Side-chain changes in a minibinder against a Shapirobacteria nucleotidyl transferase domain protein

The target is the polymerase nucleotidyl transferase domain-containing protein from Candidatus Shapirobacteria.

Target sequence, possibly a single domain: MRKTVDVIRKDAFRLTVIPGCLRVIGYGSYFRIPDRFDEDRSDIDLCVEVERDVLEAMPVLRKLENAGLKMGQGSGEYHVWILNEDSLRPSRITGQMHEHSKAIVRDGVILWSRR

Starting minibinder sequence: MSRDERYYRALLRFLRRRRAGDPRAARLYGAARALKRAGAPTREIVTFVNNRLLGIGFSASEIMDAIE

All structures and outcomes here come from computational prediction, not measurement.

The first candidate, Ser61Arg, ranks lower than the starting design and is dropped. In binder helix 4, Ser61 hydrogen bonds to target Glu65 through both backbone and side chain. The arginine variant cannot be placed reliably, so loss of the serine's bond is only a possible cause.

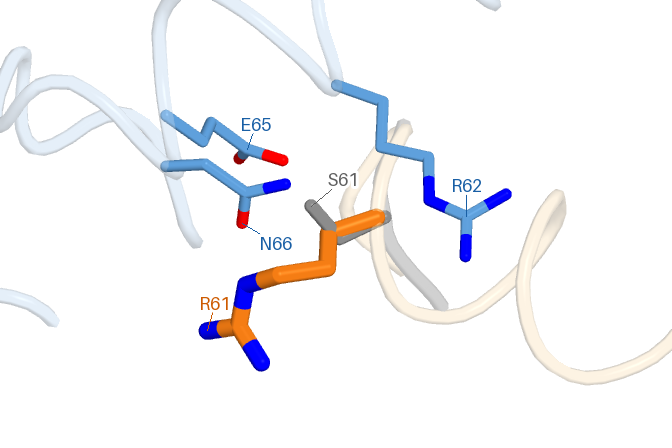
Ser61Arg beside target Arg62, Glu65 and Asn66, with the old side chain gray, the new one orange and target residues blue. Here and below, any dashes link polar atoms that lie close in one sampled model; the text goes by what most predictions agree on, which may be fewer bonds.

Phe48Leu + Ser59Gly + Met64Gly + Glu68Arg comes out far behind the start, with no dependable binding pose. Originally, binder Phe48 rests against target Ile93, Ser59 bonds to target Glu65, Met64 covers target Met58, Pro59 and Arg62, and Glu68 pairs with that arginine. The glycines remove side-chain contacts and Arg68 reverses a complementary charge, either of which could hurt.

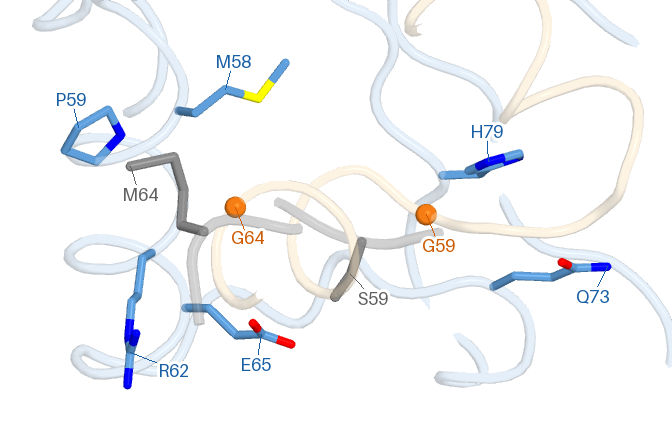
Met64Gly and Ser59Gly with target Met58, Pro59, Arg62 and Glu65.

Predicted affinity is lower than the start for Glu44Asn + Gly55Arg + Asp65Ser. Binder Glu44 and Asp65 form salt bridges with target Arg92 and Arg62, respectively, and the Gly55 backbone bonds to target His100. The new pose is uncertain, but lost charge pairing or crowding at position 55 may contribute.

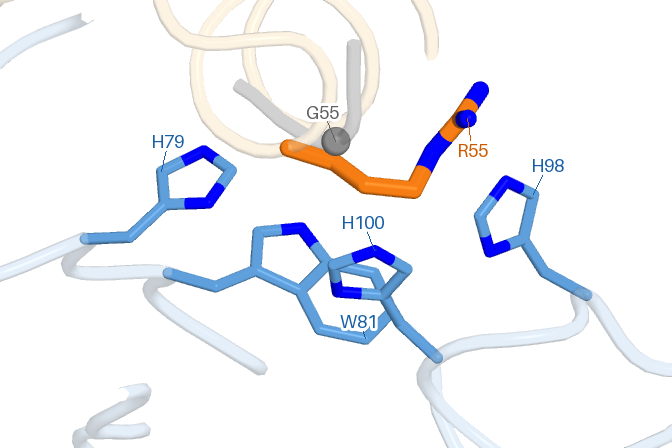
Gly55Arg near target His79, Trp81, His98 and His100.

Ala31Glu + Glu44Arg + Arg52Glu ranks higher and becomes the best design so far. The binder gives up its salt bridge to target Arg92, along with glancing contacts from positions 31 and 52 to target Ile93 and His98. None of the new residues touches the target consistently, so the contacts do not explain the gain.

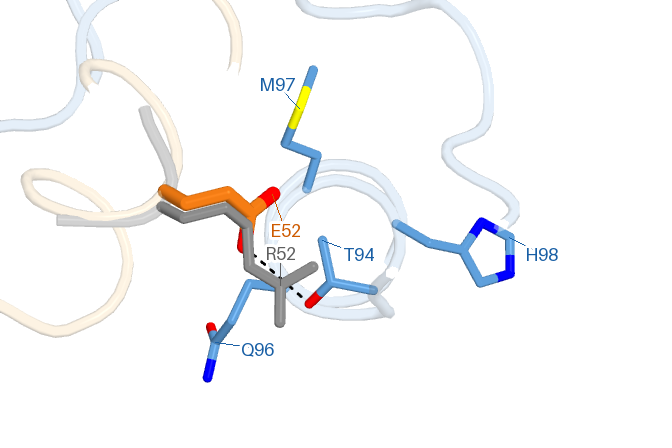
Arg52Glu near target Gln96, Met97 and His98.

Adding Ala60Lys to this design makes predicted affinity much lower. Binder Ala60, in helix 4, fits against target Leu61 and Arg62. A long, positive lysine probably suits neither the space nor the neighboring charge, though its complex is too uncertain to show this.

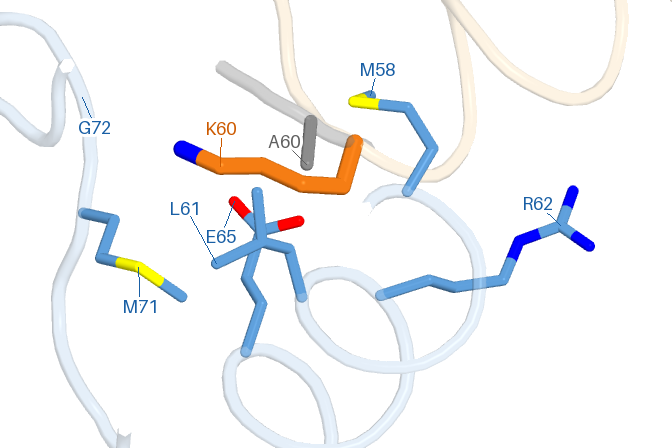
Ala60Lys among target Met58, Leu61, Arg62 and Glu65.

Asn51Gln comes out ahead in the prediction and is kept. In binder helix 3, Asn51 simply lies against target Trp81. Glutamine makes a backbone hydrogen bond to that tryptophan, bonds to target Ser87 and the Ile82 backbone, and touches target Val54 and Met97. Its extra methylene apparently brings the amide within reach of new partners. Nearby, binder Phe48 shifts from target Ile93 to Met97, and binder Glu52 engages target Gln96.

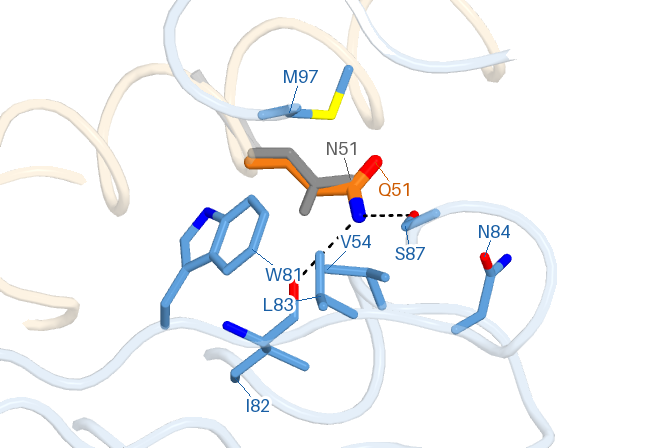
Asn51Gln with target Val54, Trp81, Ile82, Ser87 and Met97.

Ala60Val + Asp65Glu ranks far lower than the best design so far and yields no trustworthy pose. Binder Ala60 sits against target Leu61 with its backbone bonded to target Glu65, while binder Asp65 pairs with target Arg62. Branched valine may crowd the site, or the longer acid may misalign the salt bridge.

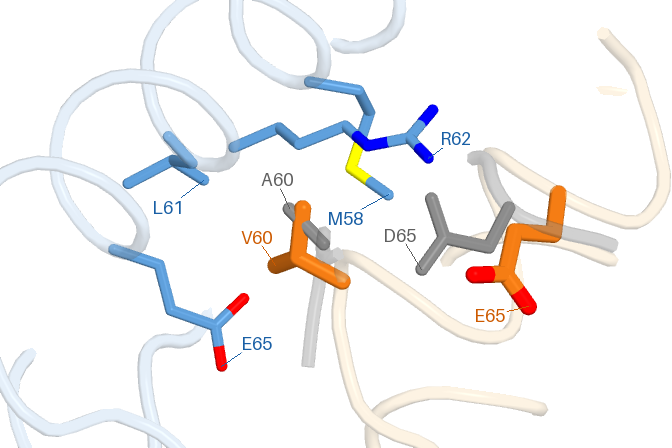
Ala60Val and Asp65Glu with target Leu61, Arg62 and Glu65.

With Phe48Pro + Glu52Arg + Ile63Val + Glu68Trp, predicted affinity is far lower. Beforehand, binder Phe48 touches target Met97, Glu52 bonds to the target backbone at Gln96 and Met97, Ile63 meets target Met58, and Glu68 pairs with target Arg62. The new contacts cannot be determined, but proline could distort helix 3, and tryptophan cannot keep the salt bridge.

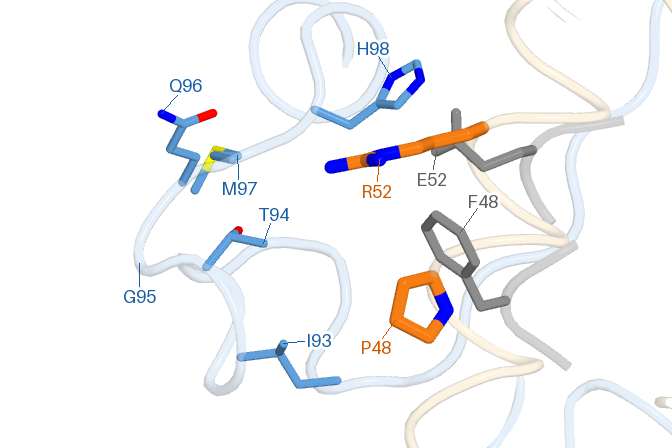
Glu52Arg and Phe48Pro beside the target segment from Ile93 to His98.

Tyr7Phe + Glu52Arg + Leu54Val + Ile56Val comes out far behind, without a reliable pose. In the best design so far, binder Tyr7 touches target Leu55, and binder Glu52 and Ile56 meet target Gln96. Binder Leu54 lies against target Met58 and Ile82 and bonds through its backbone to target His79. Shorter valines, which favor helices less, may loosen this packing, although no change is tested alone.

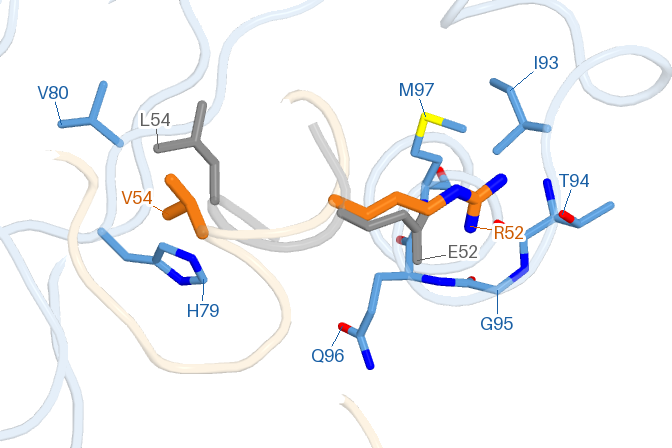
Leu54Val and Glu52Arg, laid onto the earlier design's pose, near target His79, Val80, Gln96 and Met97.

Predicted affinity is higher with Gly55Ala + Met64Leu, and both are carried forward. Where glycine offers a backbone bond to target His100, alanine packs against that residue and may also steady helix 3. Binder Leu64 keeps target Met58 and Arg62 but leaves Pro59. Elsewhere the binder regains packing on target Ile93 and Met58 while losing its bond to target Ser87. Better nonpolar fit is a plausible reason, with the credit unassigned between the two changes.

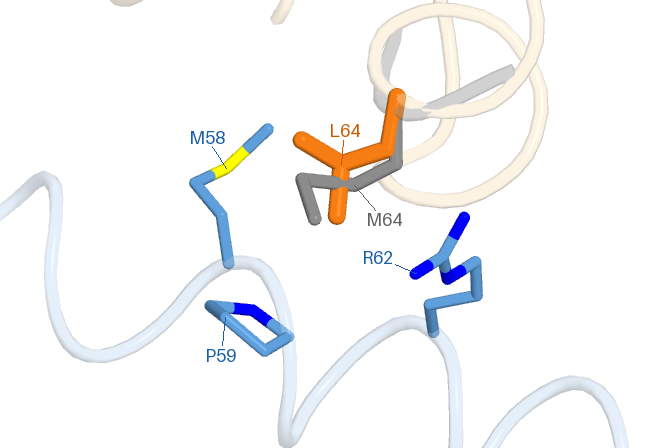
Met64Leu with target Met58, Pro59 and Arg62.

Thr47Ser + Ile56Val + Glu62Gln ranks about level with the best design so far and is not adopted. Binder Thr47 only grazes target Val54 and Leu55, whereas serine hydrogen bonds to target Asp53. Binder positions 56 and 62 skim target Gln73 before and after. The added bond seems to be worth little, or is offset by other shifts.

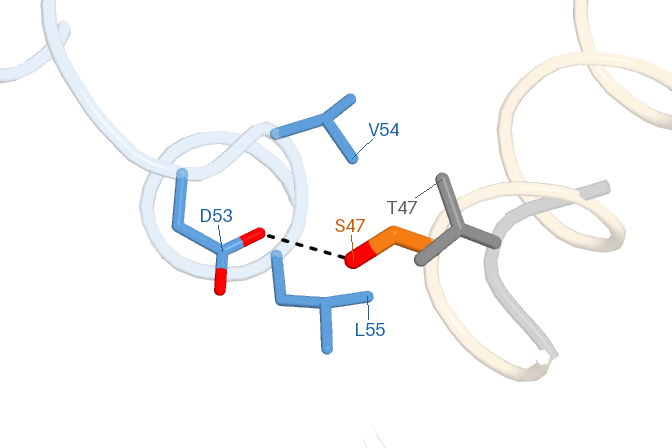
Thr47Ser with target Asp53, Val54 and Leu55.

Ala40Ile + Thr47Ile + Asn50Phe + Ser61Arg comes out ahead and becomes the best design so far. Binder Ile47 now presses against target Asp53, Val54 and Leu55, and Phe50 adds target Val54 to the asparagine's contacts with Leu55 and Met58. Binder Arg61 gains a salt bridge to target Glu65 and a hydrogen bond to target Asn66, while loop position 40 stays off the interface. Because Ser61Arg alone ranks lower in the starting design, either its value depends on context or the added hydrophobic packing carries the gain.

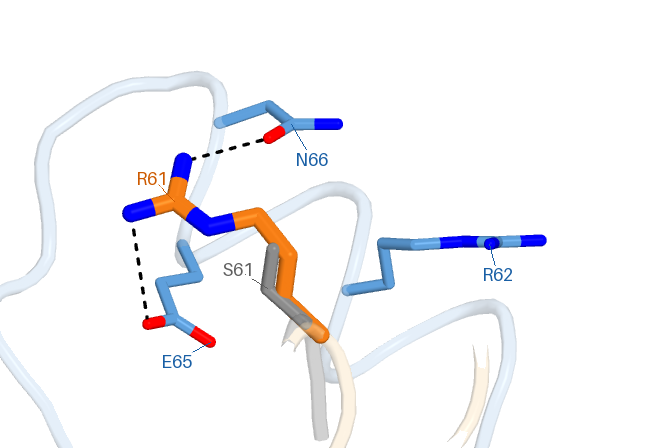
Ser61Arg with target Arg62, Glu65 and Asn66.

Arg24Ala + Ile47Val + Ser59Thr + Arg61Gln ranks much lower. Each change sheds a contact: binder position 24 leaves target Gln96, position 47 leaves target Asp53, and positions 59 and 61 lose their side-chain hydrogen bond and salt bridge to target Glu65. Binder Gln61 still reaches target Asn66, so the reduced pairing with Glu65 is one likely contributor.

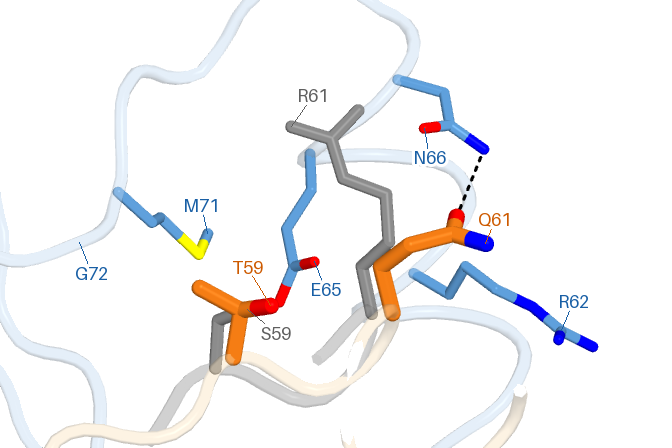
Arg61Gln and Ser59Thr with target Arg62, Glu65, Asn66 and Met71.

For Tyr7Met + Arg24Gln + Ala25Val, predicted affinity is higher, and the changes are kept. Of these positions in binder helices 1 and 2, only Arg24 has a lasting contact beforehand, with target Gln96, and none has one afterward. The salt bridge from binder Arg43 to target Asp53 also disappears. The contacts leave this improvement unexplained.

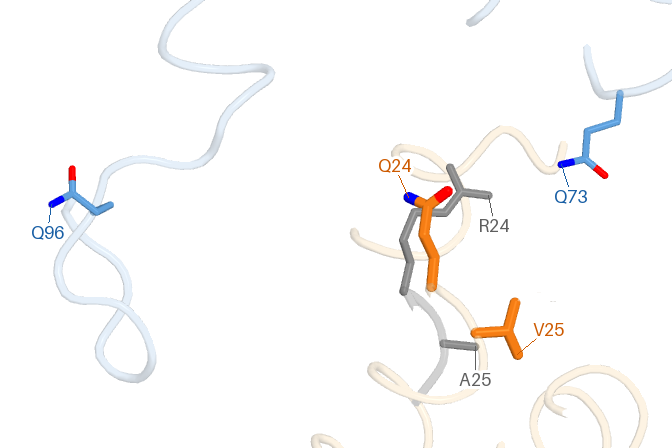
Arg24Gln and Ala25Val with target Gln73 and Gln96.

Ile47Lys + Arg61Asp + Glu68Asp falls far behind in the prediction. Binder Lys47 gains a salt bridge to target Asp53, Asp61 gains one to target Arg62, and Asp68 keeps the existing one to that arginine. However, the side chain at binder position 61 lets go of target Glu65 and Asn66, and binder Ser59 also loses its bond to Glu65. The new charge pairs apparently fail to make up for these losses.

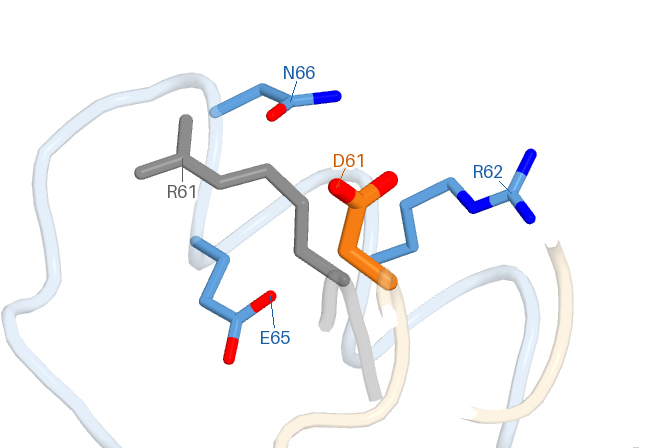
Arg61Asp with target Arg62, Glu65 and Asn66.

Phe50Asn + Gln51Asn, which restores two starting residues, ranks far lower. Binder Asn50 keeps target Leu55 but loses Val54 and Met58. Binder Asn51 still bonds to target Trp81 but no longer reaches Ile82 or Ser87. This suggests that helix 3 benefits from aromatic bulk, the longer amide, or both.

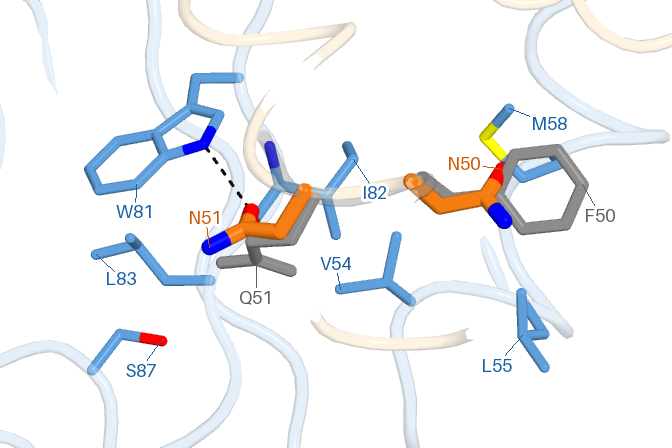
Gln51Asn and Phe50Asn with target Val54, Leu55, Met58, Trp81, Ile82 and Ser87.

The best design overall is the candidate that adds Tyr7Met + Arg24Gln + Ala25Val. It also inherits Ala31Glu + Ala40Ile + Glu44Arg + Thr47Ile + Asn50Phe + Asn51Gln + Arg52Glu + Gly55Ala + Ser61Arg + Met64Leu. It ranks far higher than the start, and its interface is predicted with confidence.

Final sequence: MSRDERMYRALLRFLRRRRAGDPQVARLYGEARALKRAGIPTRRIVIFVFQELLAIGFSAREILDAIE

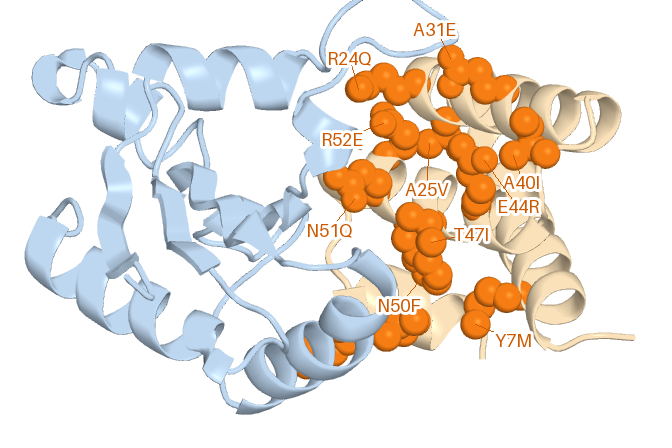
The final complex, with the target pale blue, the binder pale orange and side chains that differ from the start as orange spheres.

The predictions favor a binder whose helices 3 and 4 cover target Val54, Leu55 and Met58 with sizable nonpolar side chains, here Ile47, Phe50, Leu54, Ile63 and Leu64, while binder Phe48 meets target Ile93. Small alanines suit binder positions 55 and 60, against target Trp81 and Leu61. Glutamine at binder position 51, long enough to reach target Ile82 and Ser87, is the only gain isolated by a single change. In the final setting, the favored polar pattern sets binder Ser59 and Arg61 against target Glu65, and acids at binder positions 65 and 68 against target Arg62.

The predictions disfavor lysine at binder position 60. On the weaker evidence of combined changes, they also disfavor valine at 54 or 60, arginine at 55, proline at 48, glycine at 64, and giving up the side-chain bonds to target Glu65. An extra hydrogen bond or salt bridge does not guarantee higher predicted affinity, particularly when it displaces existing ones.